The target is a dihydrodiol dehydrogenase from Actinomycetes, or possibly one domain of it: MKPVGEPITVANEFTEVVVQRVDTRNGSRLLITAPRTGQSISLDALEVEALTWQNPRTLAAMVGNSRAPLLPDEPEGRDDGLA

The starting binder is a nanobody: QVQLQESGGGLVQAGGSLRLSCAASERLSDILAMGWFRQGPGKEREFAAAIELVVDITYYADSVKGRFTISRDNDKNTVYLQMNSLKPDDTAVYYCAADDNIDGVNVYRPKDYKYWGQGTQVTVSS

Structure prediction before any mutation:
């Protein structure tokens, strides 16, 4: 994962996110990090484009269901690192 | 495939210091996050500290803030945990963990880390 350019901080009185373009073998992505929660995700170009089709109601539902995905995570089996 | 090797554990008196090292078999530029978790006697494994290596952001458990410092040396593919003002409650096996998943991570969640070291014992005597 190769960072490209300077990171961008987007913040308000409630939260802060750091956005970093990264280059991978499969193309460029946006790495989005929320330092206050320790959460990060990277989005490819199709995922970023999908955001442009959303509306304020969809985004409000995501914010109202904070710290959880709208759809459940897929099971990953034993993943505590010691088992 | 990331292999992790911890070192620097041992016995120390309360108030003392230790520095743990975690050497990775891959370049740190290929790793999204590295963290330290610890497991005391009869306790569950708990988060101690982490670093997001792409954006260089550090994270600490409340119980270690101000006493522990995580840092990196890219040339040595190594992450360090400097532990100062050690207390008997810091006695634990300390595990290094890493995640190279490009999709993301929550640095506090052990299950988000795919690779783990064998652990190094830290014992703090009163």
């Amino acid at each position: 994962m190769k960072p490209v350019g300077e990171p961008i901080t987007v913040a308000n009185e409630f939260t802060e996110v750091v956005v970093q373009r990264v280059d991978t073998r499969n193309g460029s992505r946006l790495l989005i990090t929320a330092p206050r929660t320790g959460q990060s995700i990277s989005l490819d170009a199709l995922e970023v484009e999908a955001l442009t089709w959303q509306n304020p109601r969809t985004l409000a539902a995501m914010v109202g269901n904070s710290r959880a995905p709208l759809l459940p995570d897929e099971p990953e089996g034993r993943d505590d690192g010691l088992a | 495939q990331v292999q992790l090797q911890e070192s620097g554990g041992g016995l120390v008196q309360a108030g003392g210091s230790l520095r743990l090292s975690c050497a990775a078999s891959e370049r740190l530029s290929d790793i999204l996050a590295m963290g330290w978790f610890r497991q005391g006697p009869g306790k569950e494994r708990e988060f101690a500290a982490a670093i997001e290596l792409v954006v260089d952001i550090t994270y600490y458990a409340d119980s270690v803030k101000g006493r522990f410092t995580i840092s990196r040396d890219n040339d040595k593919n190594t992450v360090y945990l400097q532990m100062n003002s050690l207390k008997p409650d810091d006695t634990a096996v300390y595990y290094c963990a890493a995640d190279d998943n490009i999709d993301g991570v929550n640095v506090y969640r052990p299950k988000d880390y795919k690779y783990w070291g064998q652990g190094t014992q830290v014992t703090v005597s009163s």

The site spans target strands carrying Val18, Gln20, Arg29, Leu31, Thr33 and Gly38 to Ser42, with loop residues such as Met1 and Pro35. The nanobody's CDR3 loop runs along target residues 38 to 42, making backbone hydrogen bonds, while CDR1 and CDR2 rest against the neighbouring surface.

Numbering is sequential along each chain, and residues belong to the nanobody unless assigned to the target. All structures and outcomes here are computed, not measured. Each variant is built on the working design, the best so far, and compared with it.

## Variant 1: positions 110 and 111

Problem: Let us check this together: is the Pro110Asn, Lys111Tyr version predicted to be a better binder than the starting design?

Solution: No, they are predicted to be on par. In CDR3, position 110 has no steady contact either way. Lys111 lies against target Asp79, whereas tyrosine only grazes target Arg78, so the lysine contact seems dispensable. Neither change is kept.

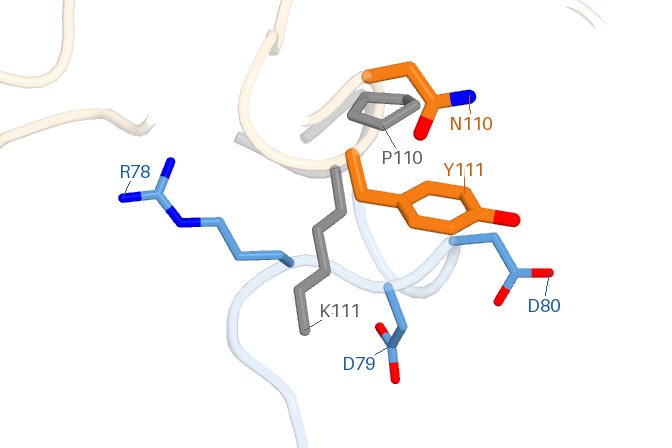
Lys111Tyr and Pro110Asn with target Arg78, Asp79 and Asp80; old side chains are gray, new ones orange and target residues blue. Dashes in these pictures mark polar contacts in a single prediction; a bond that most other predictions lack is treated as absent in the text.

## Variant 2: positions 102 and 113

Problem: Do Ile102Leu and Tyr113Pro improve predicted affinity?

Solution: No, predicted affinity is poorer, and both are dropped. Ile102 in CDR3 touches target Met1 and Arg29, and its backbone bonds to target Ser42. Leucine keeps only the Met1 contact, and Asp103 and Val105 lose backbone bonds too. Isoleucine's branching may suit this extended segment, but proline at 113, although out of contact, could also distort the loop.

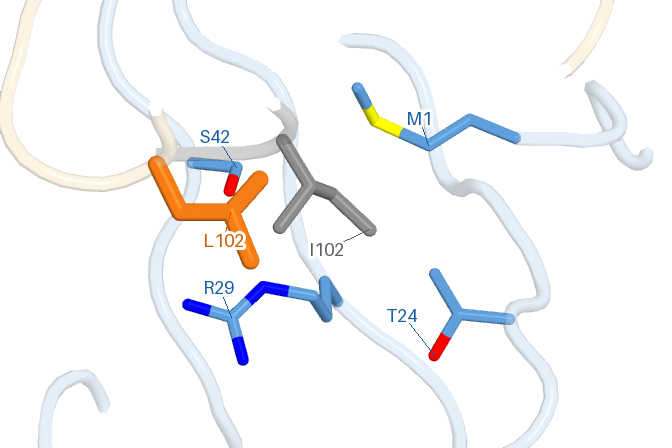
Ile102Leu with target Met1, Thr24, Arg29 and Ser42.

## Variant 3: positions 107 and 112

Problem: What do Val107Ile and Asp112Val do to modelled binding?

Solution: They weaken it in the model, so we discard them. Ile107 preserves valine's packing and backbone bond with target Gly38, and position 112 stays out of contact. Yet Tyr59 loses target Gly38, and Asp103 and Val105 lose backbone bonds to the target strand. Either change might be shifting CDR3.

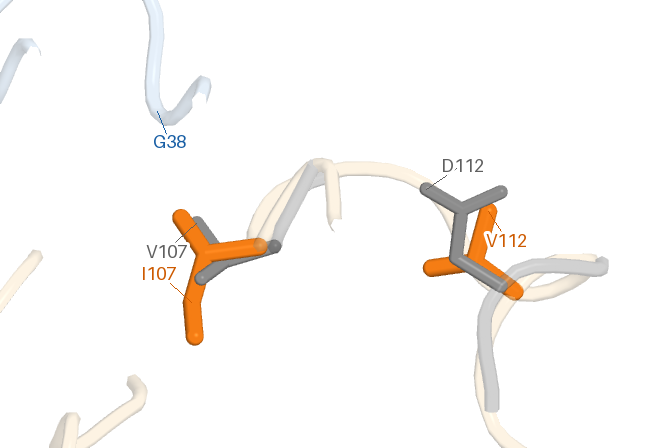
Val107Ile and Asp112Val with target Gly38.

## Variant 4: positions 31 and 105

Problem: Is the Ile31Trp, Val105Gln variant predicted to bind more strongly?

Solution: No, it is predicted to bind far more weakly, and we reject it. Ile31 in CDR1 had brushed target Met1, and Val105 had backbone bonds to target Ser40. The variant cannot be placed reliably, so we have no new contacts to read. Tryptophan's bulk or glutamine's polarity could be responsible.

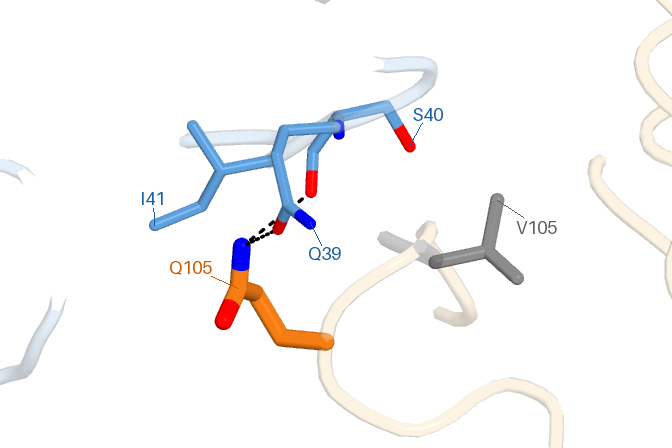
Val105Gln with target Gln39, Ser40 and Ile41.

## Variant 5: positions 29 and 105

Problem: Suppose your supervisor asks: is the Ser29Tyr, Val105Leu version a better predicted binder than the working design?

Solution: No, the predictions are level, and neither change stays. Ser29 in CDR1 grazes target Met1, while Tyr29 bonds to it backbone to backbone. Leu105 still pairs with target Ser40, though less fully, and Asp103 loses its salt bridge to target Arg29 and its bond to target Ser42. Gain and losses may cancel.

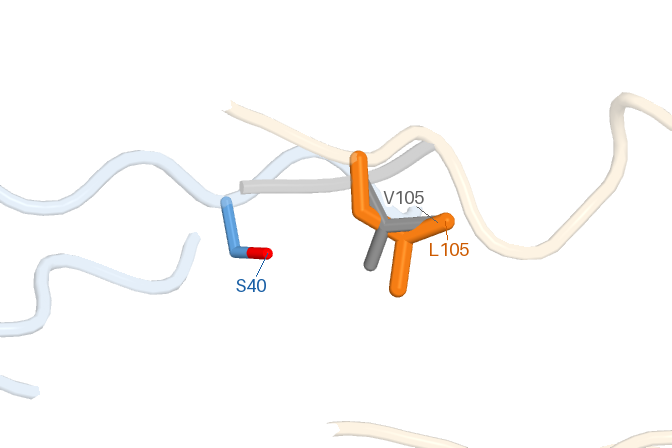
Val105Leu with target Ser40.

## Variant 6: positions 30 and 57

Problem: Do Asp30Ile and Ile57Tyr give better computed affinity?

Solution: No, computed affinity falls, so both go. Tyr57 in CDR2 keeps isoleucine's contacts with target Val18 and Pro35 and adds a hydrogen bond to target Glu16. Position 30 loses its faint touch on target Met1. These contacts do not explain the decline, and an extra hydrogen bond guarantees nothing.

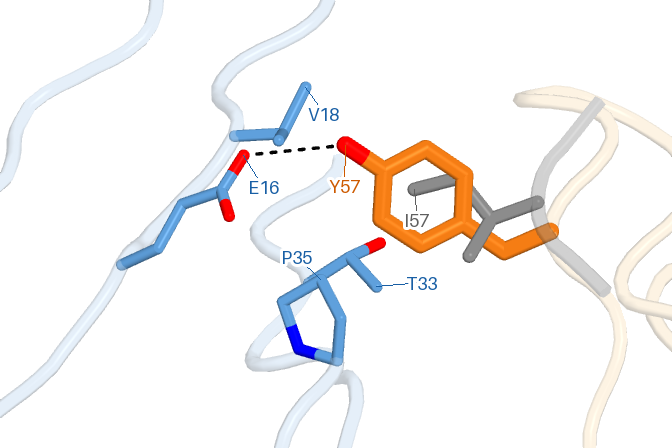
Ile57Tyr with target Glu16, Val18, Thr33 and Pro35.

## Variant 7: positions 55 and 114

Problem: What do Val55Leu and Lys114Ala do to predicted binding?

Solution: They strengthen predicted binding, and both enter the working design. Val55 in CDR2 rests on target Gln20, while the longer leucine also reaches target Pro7 and Val18. Covering that nonpolar surface is the likely benefit, since position 114 has no steady contact, but the changes are not tested separately.

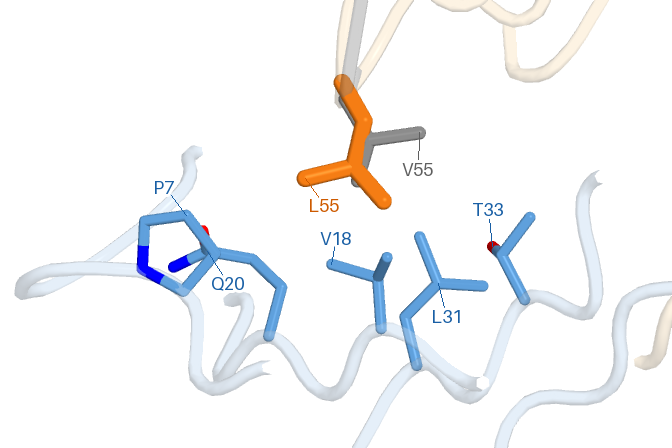
Val55Leu with target Pro7, Val18, Gln20, Leu31 and Thr33.

## Variant 8: position 104

Problem: Is the Gly104Leu variant expected to bind more strongly?

Solution: No, it is expected to bind far more weakly, and it is set aside. Gly104 in CDR3 lightly touches target Ser40, Ile41 and Ser42. With leucine, no trustworthy complex emerges. The loop, in its present sequence, may not accommodate the added side chain.

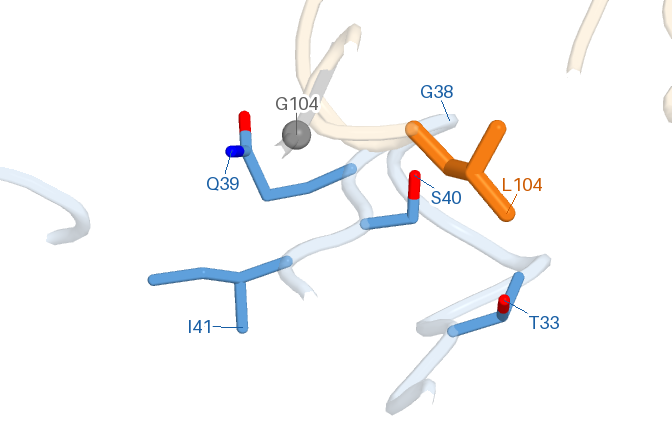
Gly104Leu, laid onto the earlier design's pose, with target Thr33 and Gly38 to Ile41.

## Variant 9: position 55

Problem: Can you tell whether the Leu55Ile version is a better binder in the model?

Solution: The two are on par in the model, so leucine stays. Isoleucine holds target Val18 and Gln20 but gives up target Pro7, and Glu52 loses its hydrogen bond to target Thr33. Either nonpolar isomer seems adequate here.

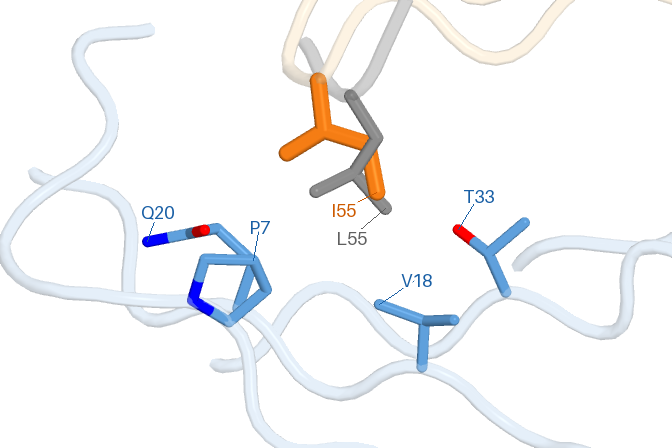
Leu55Ile with target Pro7, Val18, Gln20 and Thr33.

## Variant 10: positions 32 and 107

Problem: Do Leu32Val and Val107Ile raise predicted affinity?

Solution: No, predicted affinity is poorer, and we keep neither. Shortening Leu32 in CDR1 preserves contact with target Met1 but loses target Leu31, while Ile107 retains valine's contacts. CDR2 rearranges: Leu55 trades target Val18 for target Leu31, Ile57 leaves target Pro35, and Glu52 loses its bond. Valine may be too short at 32, though Ile107 now appears in a second poorer variant.

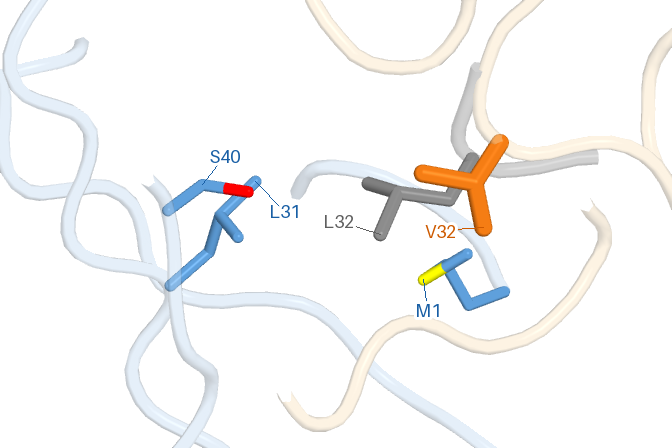
Leu32Val with target Met1, Leu31 and Ser40.

## Variant 11: positions 99 and 105

Problem: How do Asp99Glu and Val105Phe affect computed binding?

Solution: Computed binding strengthens, and both are carried forward. Position 99 remains out of contact, and Phe105 keeps valine's backbone pairing with target Ser40. Elsewhere, Asp30 gains a hydrogen bond to the backbone of target Met1, Leu32 leaves that methionine, and Ile102 shifts its packing from target Arg29 to Ser42. The benefit may be indirect, through loop shape, and we cannot assign it to either change.

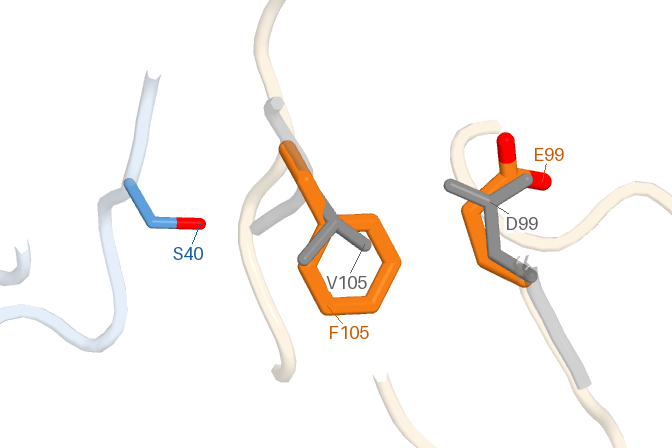
Val105Phe and Asp99Glu with target Ser40.

## Variant 12: positions 29 and 59

Problem: Is the Ser29Pro, Tyr59Met variant predicted to bind more strongly?

Solution: No, the prediction is weaker binding, so both are discarded. Ser29 now pairs with the backbone of target Met1, a bond lost with proline, which has no amide hydrogen. Met59 in CDR2 keeps target Pro35 but loses target Gly38, which tyrosine's flat ring covers. Nearby, Leu32, Glu52 and Leu55 lose contacts, and new packing by Leu32 and Ile57 apparently fails to compensate.

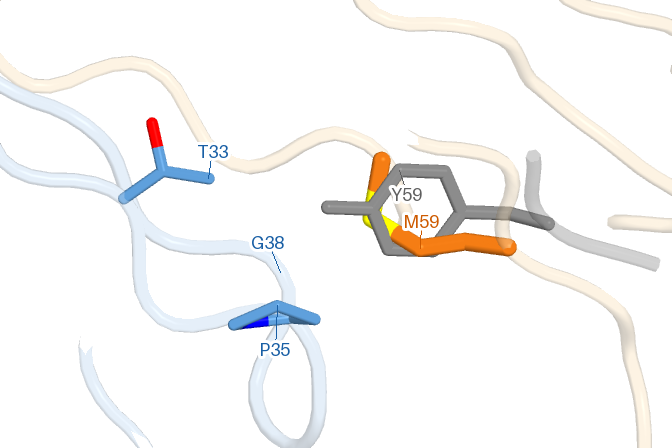
Tyr59Met with target Thr33, Pro35 and Gly38.

## Variant 13: position 54

Problem: Help me check: is the Val54Ile version a better predicted binder?

Solution: No, they are predicted to be on par, and valine remains. Both CDR2 side chains sit against target Met1 and Leu31, so the extra carbon seems to find nothing new. Glu52 loses its bond to target Thr33 without evident cost.

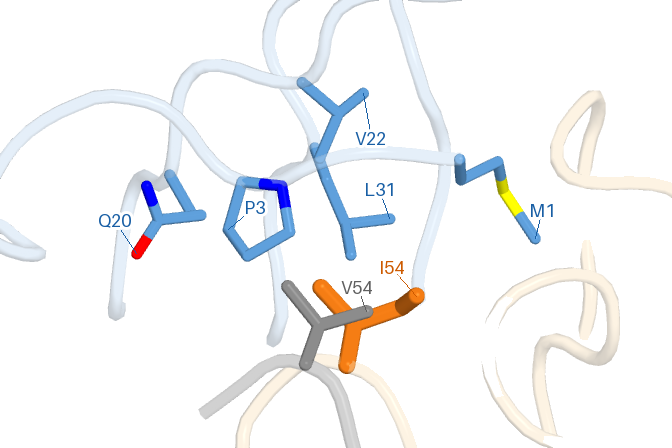
Val54Ile with target Met1, Pro3, Gln20, Val22 and Leu31.

## Variant 14: position 104

Problem: Does Gly104Leu give the current working design better predicted affinity?

Solution: Yes, predicted affinity improves, and we adopt it. Glycine skims target Ser40 and Ile41, whereas leucine settles against Ile41 in a hydrophobic contact. Asp103 also regains its backbone bond to target Ser42. The same change fared badly in variant 8, and only Glu99 and Phe105 distinguish the two backgrounds. One or both presumably help the loop accommodate leucine.

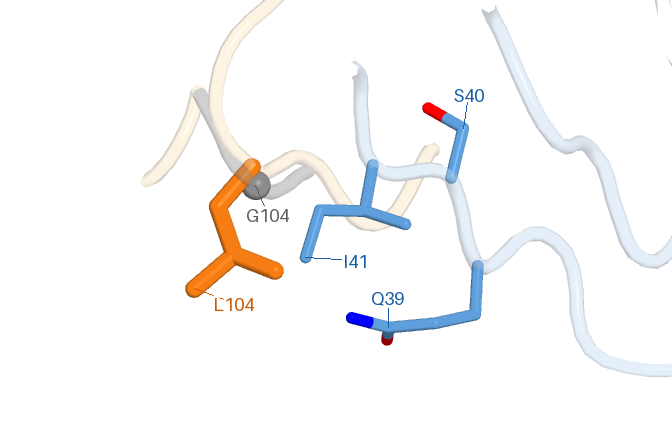
Gly104Leu with target Gln39, Ser40 and Ile41.

## Variant 15: position 32

Problem: What does Leu32Phe do to modelled binding?

Solution: Nothing notable; modelled binding holds steady, so leucine stays. Leu32 touches target Leu31, and the larger ring reaches target Met1 as well. Phe105 gains a backbone bond to target Ser40, but Asp30 loses its bond to target Met1, which may even things out.

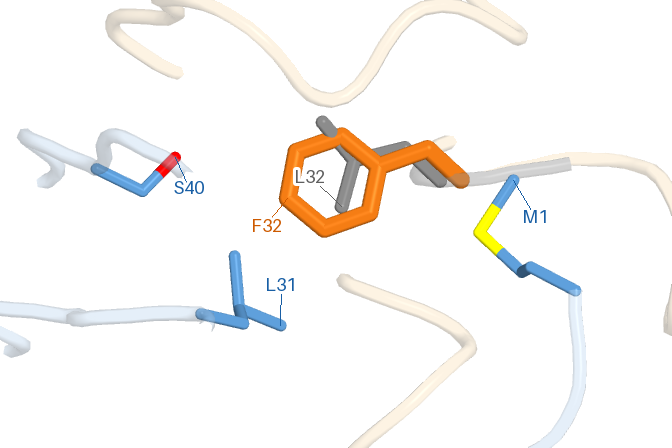
Leu32Phe with target Met1, Leu31 and Ser40.

## Variant 16: positions 106 and 108

Problem: Is the Asn106Tyr, Tyr108Arg variant expected to bind more strongly?

Solution: No, weaker binding is expected, and neither is kept. Asn106 in CDR3 hydrogen-bonds to target Gln39 and the backbone of target Thr37, whereas tyrosine merely leans on target Gly38 and Gln39. Tyr108 covers target Thr37 and Gly38, but arginine only brushes Thr37. Ser29 also loses its backbone bond, while Phe105 gains one. This turn seems to suit a small amide and a flat ring, though either loss could dominate.

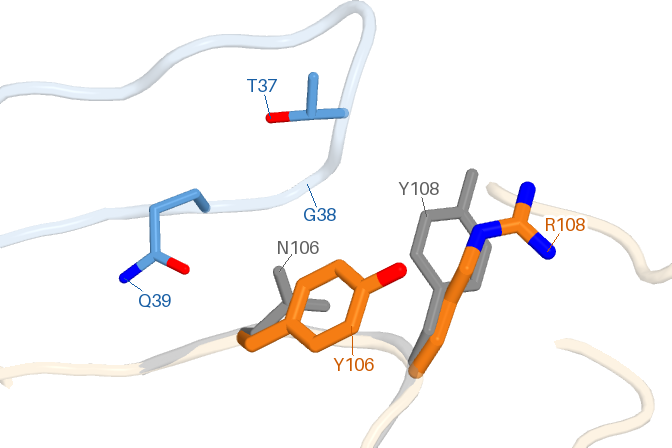
Asn106Tyr and Tyr108Arg with target Thr37, Gly38 and Gln39.

## Variant 17: positions 31 and 32

Problem: Would you tell your supervisor that the Ile31Leu, Leu32Phe version is a better predicted binder?

Solution: No, the predictions are on par, and the working design stands. Either side chain at 31 only grazes target Met1. Phe32 again adds target Met1 to its contact with target Leu31, with the same exchange of bonds at Asp30 and Phe105. Leucine at 31 seems to add little.

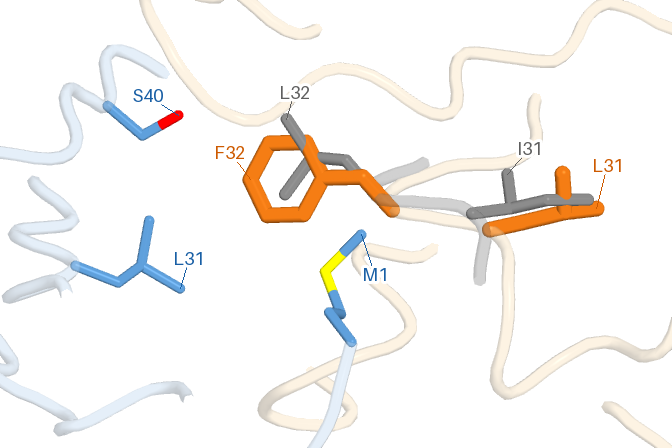
Leu32Phe and Ile31Leu with target Met1, Leu31 and Ser40.

## Variant 18: positions 31 and 54

Problem: Do Ile31Leu and Val54Ile improve computed affinity?

Solution: No, computed affinity is about equal, so neither is retained. Position 31 stays peripheral, and Ile54 meets target Met1 and Leu31 just as valine does. Ser29 loses its backbone bond to target Met1, suggesting that this bond is not essential.

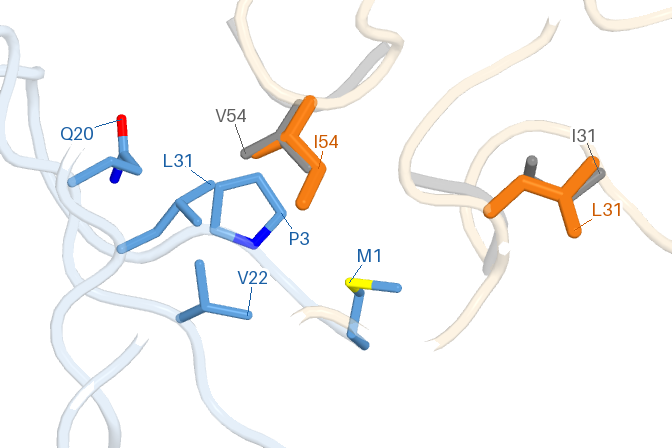
Val54Ile and Ile31Leu with target Met1, Pro3, Gln20, Val22 and Leu31.

## Variant 19: positions 32 and 109

Problem: What do Leu32Phe and Arg109Tyr do to predicted binding?

Solution: Predicted binding holds steady, and we leave both out. Phe32 again spans target Met1 and Leu31, with Asp30 losing a bond and Phe105 gaining one. Arg109 in CDR3 skims target Gln39, while tyrosine has no steady contact, so that touch seems to matter little.

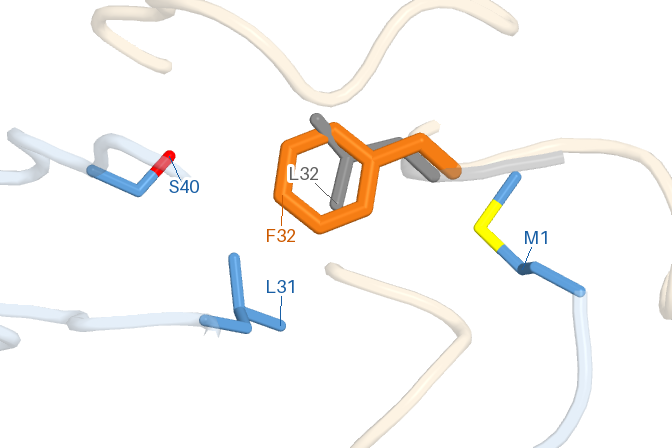
Leu32Phe with target Met1, Leu31 and Ser40.

## The resulting design

Variant 14 is the best overall, carrying Val55Leu, Asp99Glu, Gly104Leu, Val105Phe and Lys114Ala. Its interface is confidently modelled, and it is predicted to bind far better than the starting design.

Its sequence is: QVQLQESGGGLVQAGGSLRLSCAASERLSDILAMGWFRQGPGKEREFAAAIELVLDITYYADSVKGRFTISRDNDKNTVYLQMNSLKPDDTAVYYCAAEDNIDLFNVYRPKDYAYWGQGTQVTVSS

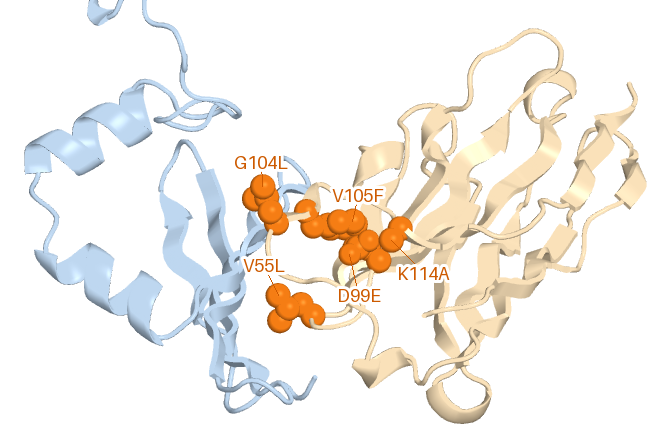
The whole final complex, with the target pale blue, the binder pale orange and side chains that differ from the start as orange spheres.

## What this target wants

The predictions favor a CDR3 whose backbone pairs with target Gly38, Ser40 and Ser42. Along it they favor Ile102, an acidic Asp103 facing target Arg29, Asn106 for hydrogen bonds, a compact Val107 and an aromatic Tyr108. Leu104 adds hydrophobic packing against target Ile41, but is favored only with Glu99 and Phe105 in place.

Beside this strand, they favor nonpolar coverage: leucine or phenylalanine at 32 and valine or isoleucine at 54 over target Leu31, leucine or isoleucine at 55 over target Val18 and Gln20, and Ile57 and Tyr59 against target Pro35.

They caution against shortening position 32, putting proline at 29 or 113, enlarging 107, combining Trp31 with Gln105, and giving up the hydrogen bonds and rings around target Thr37 to Gln39. These warnings come from paired changes, so they remain tentative for any single residue.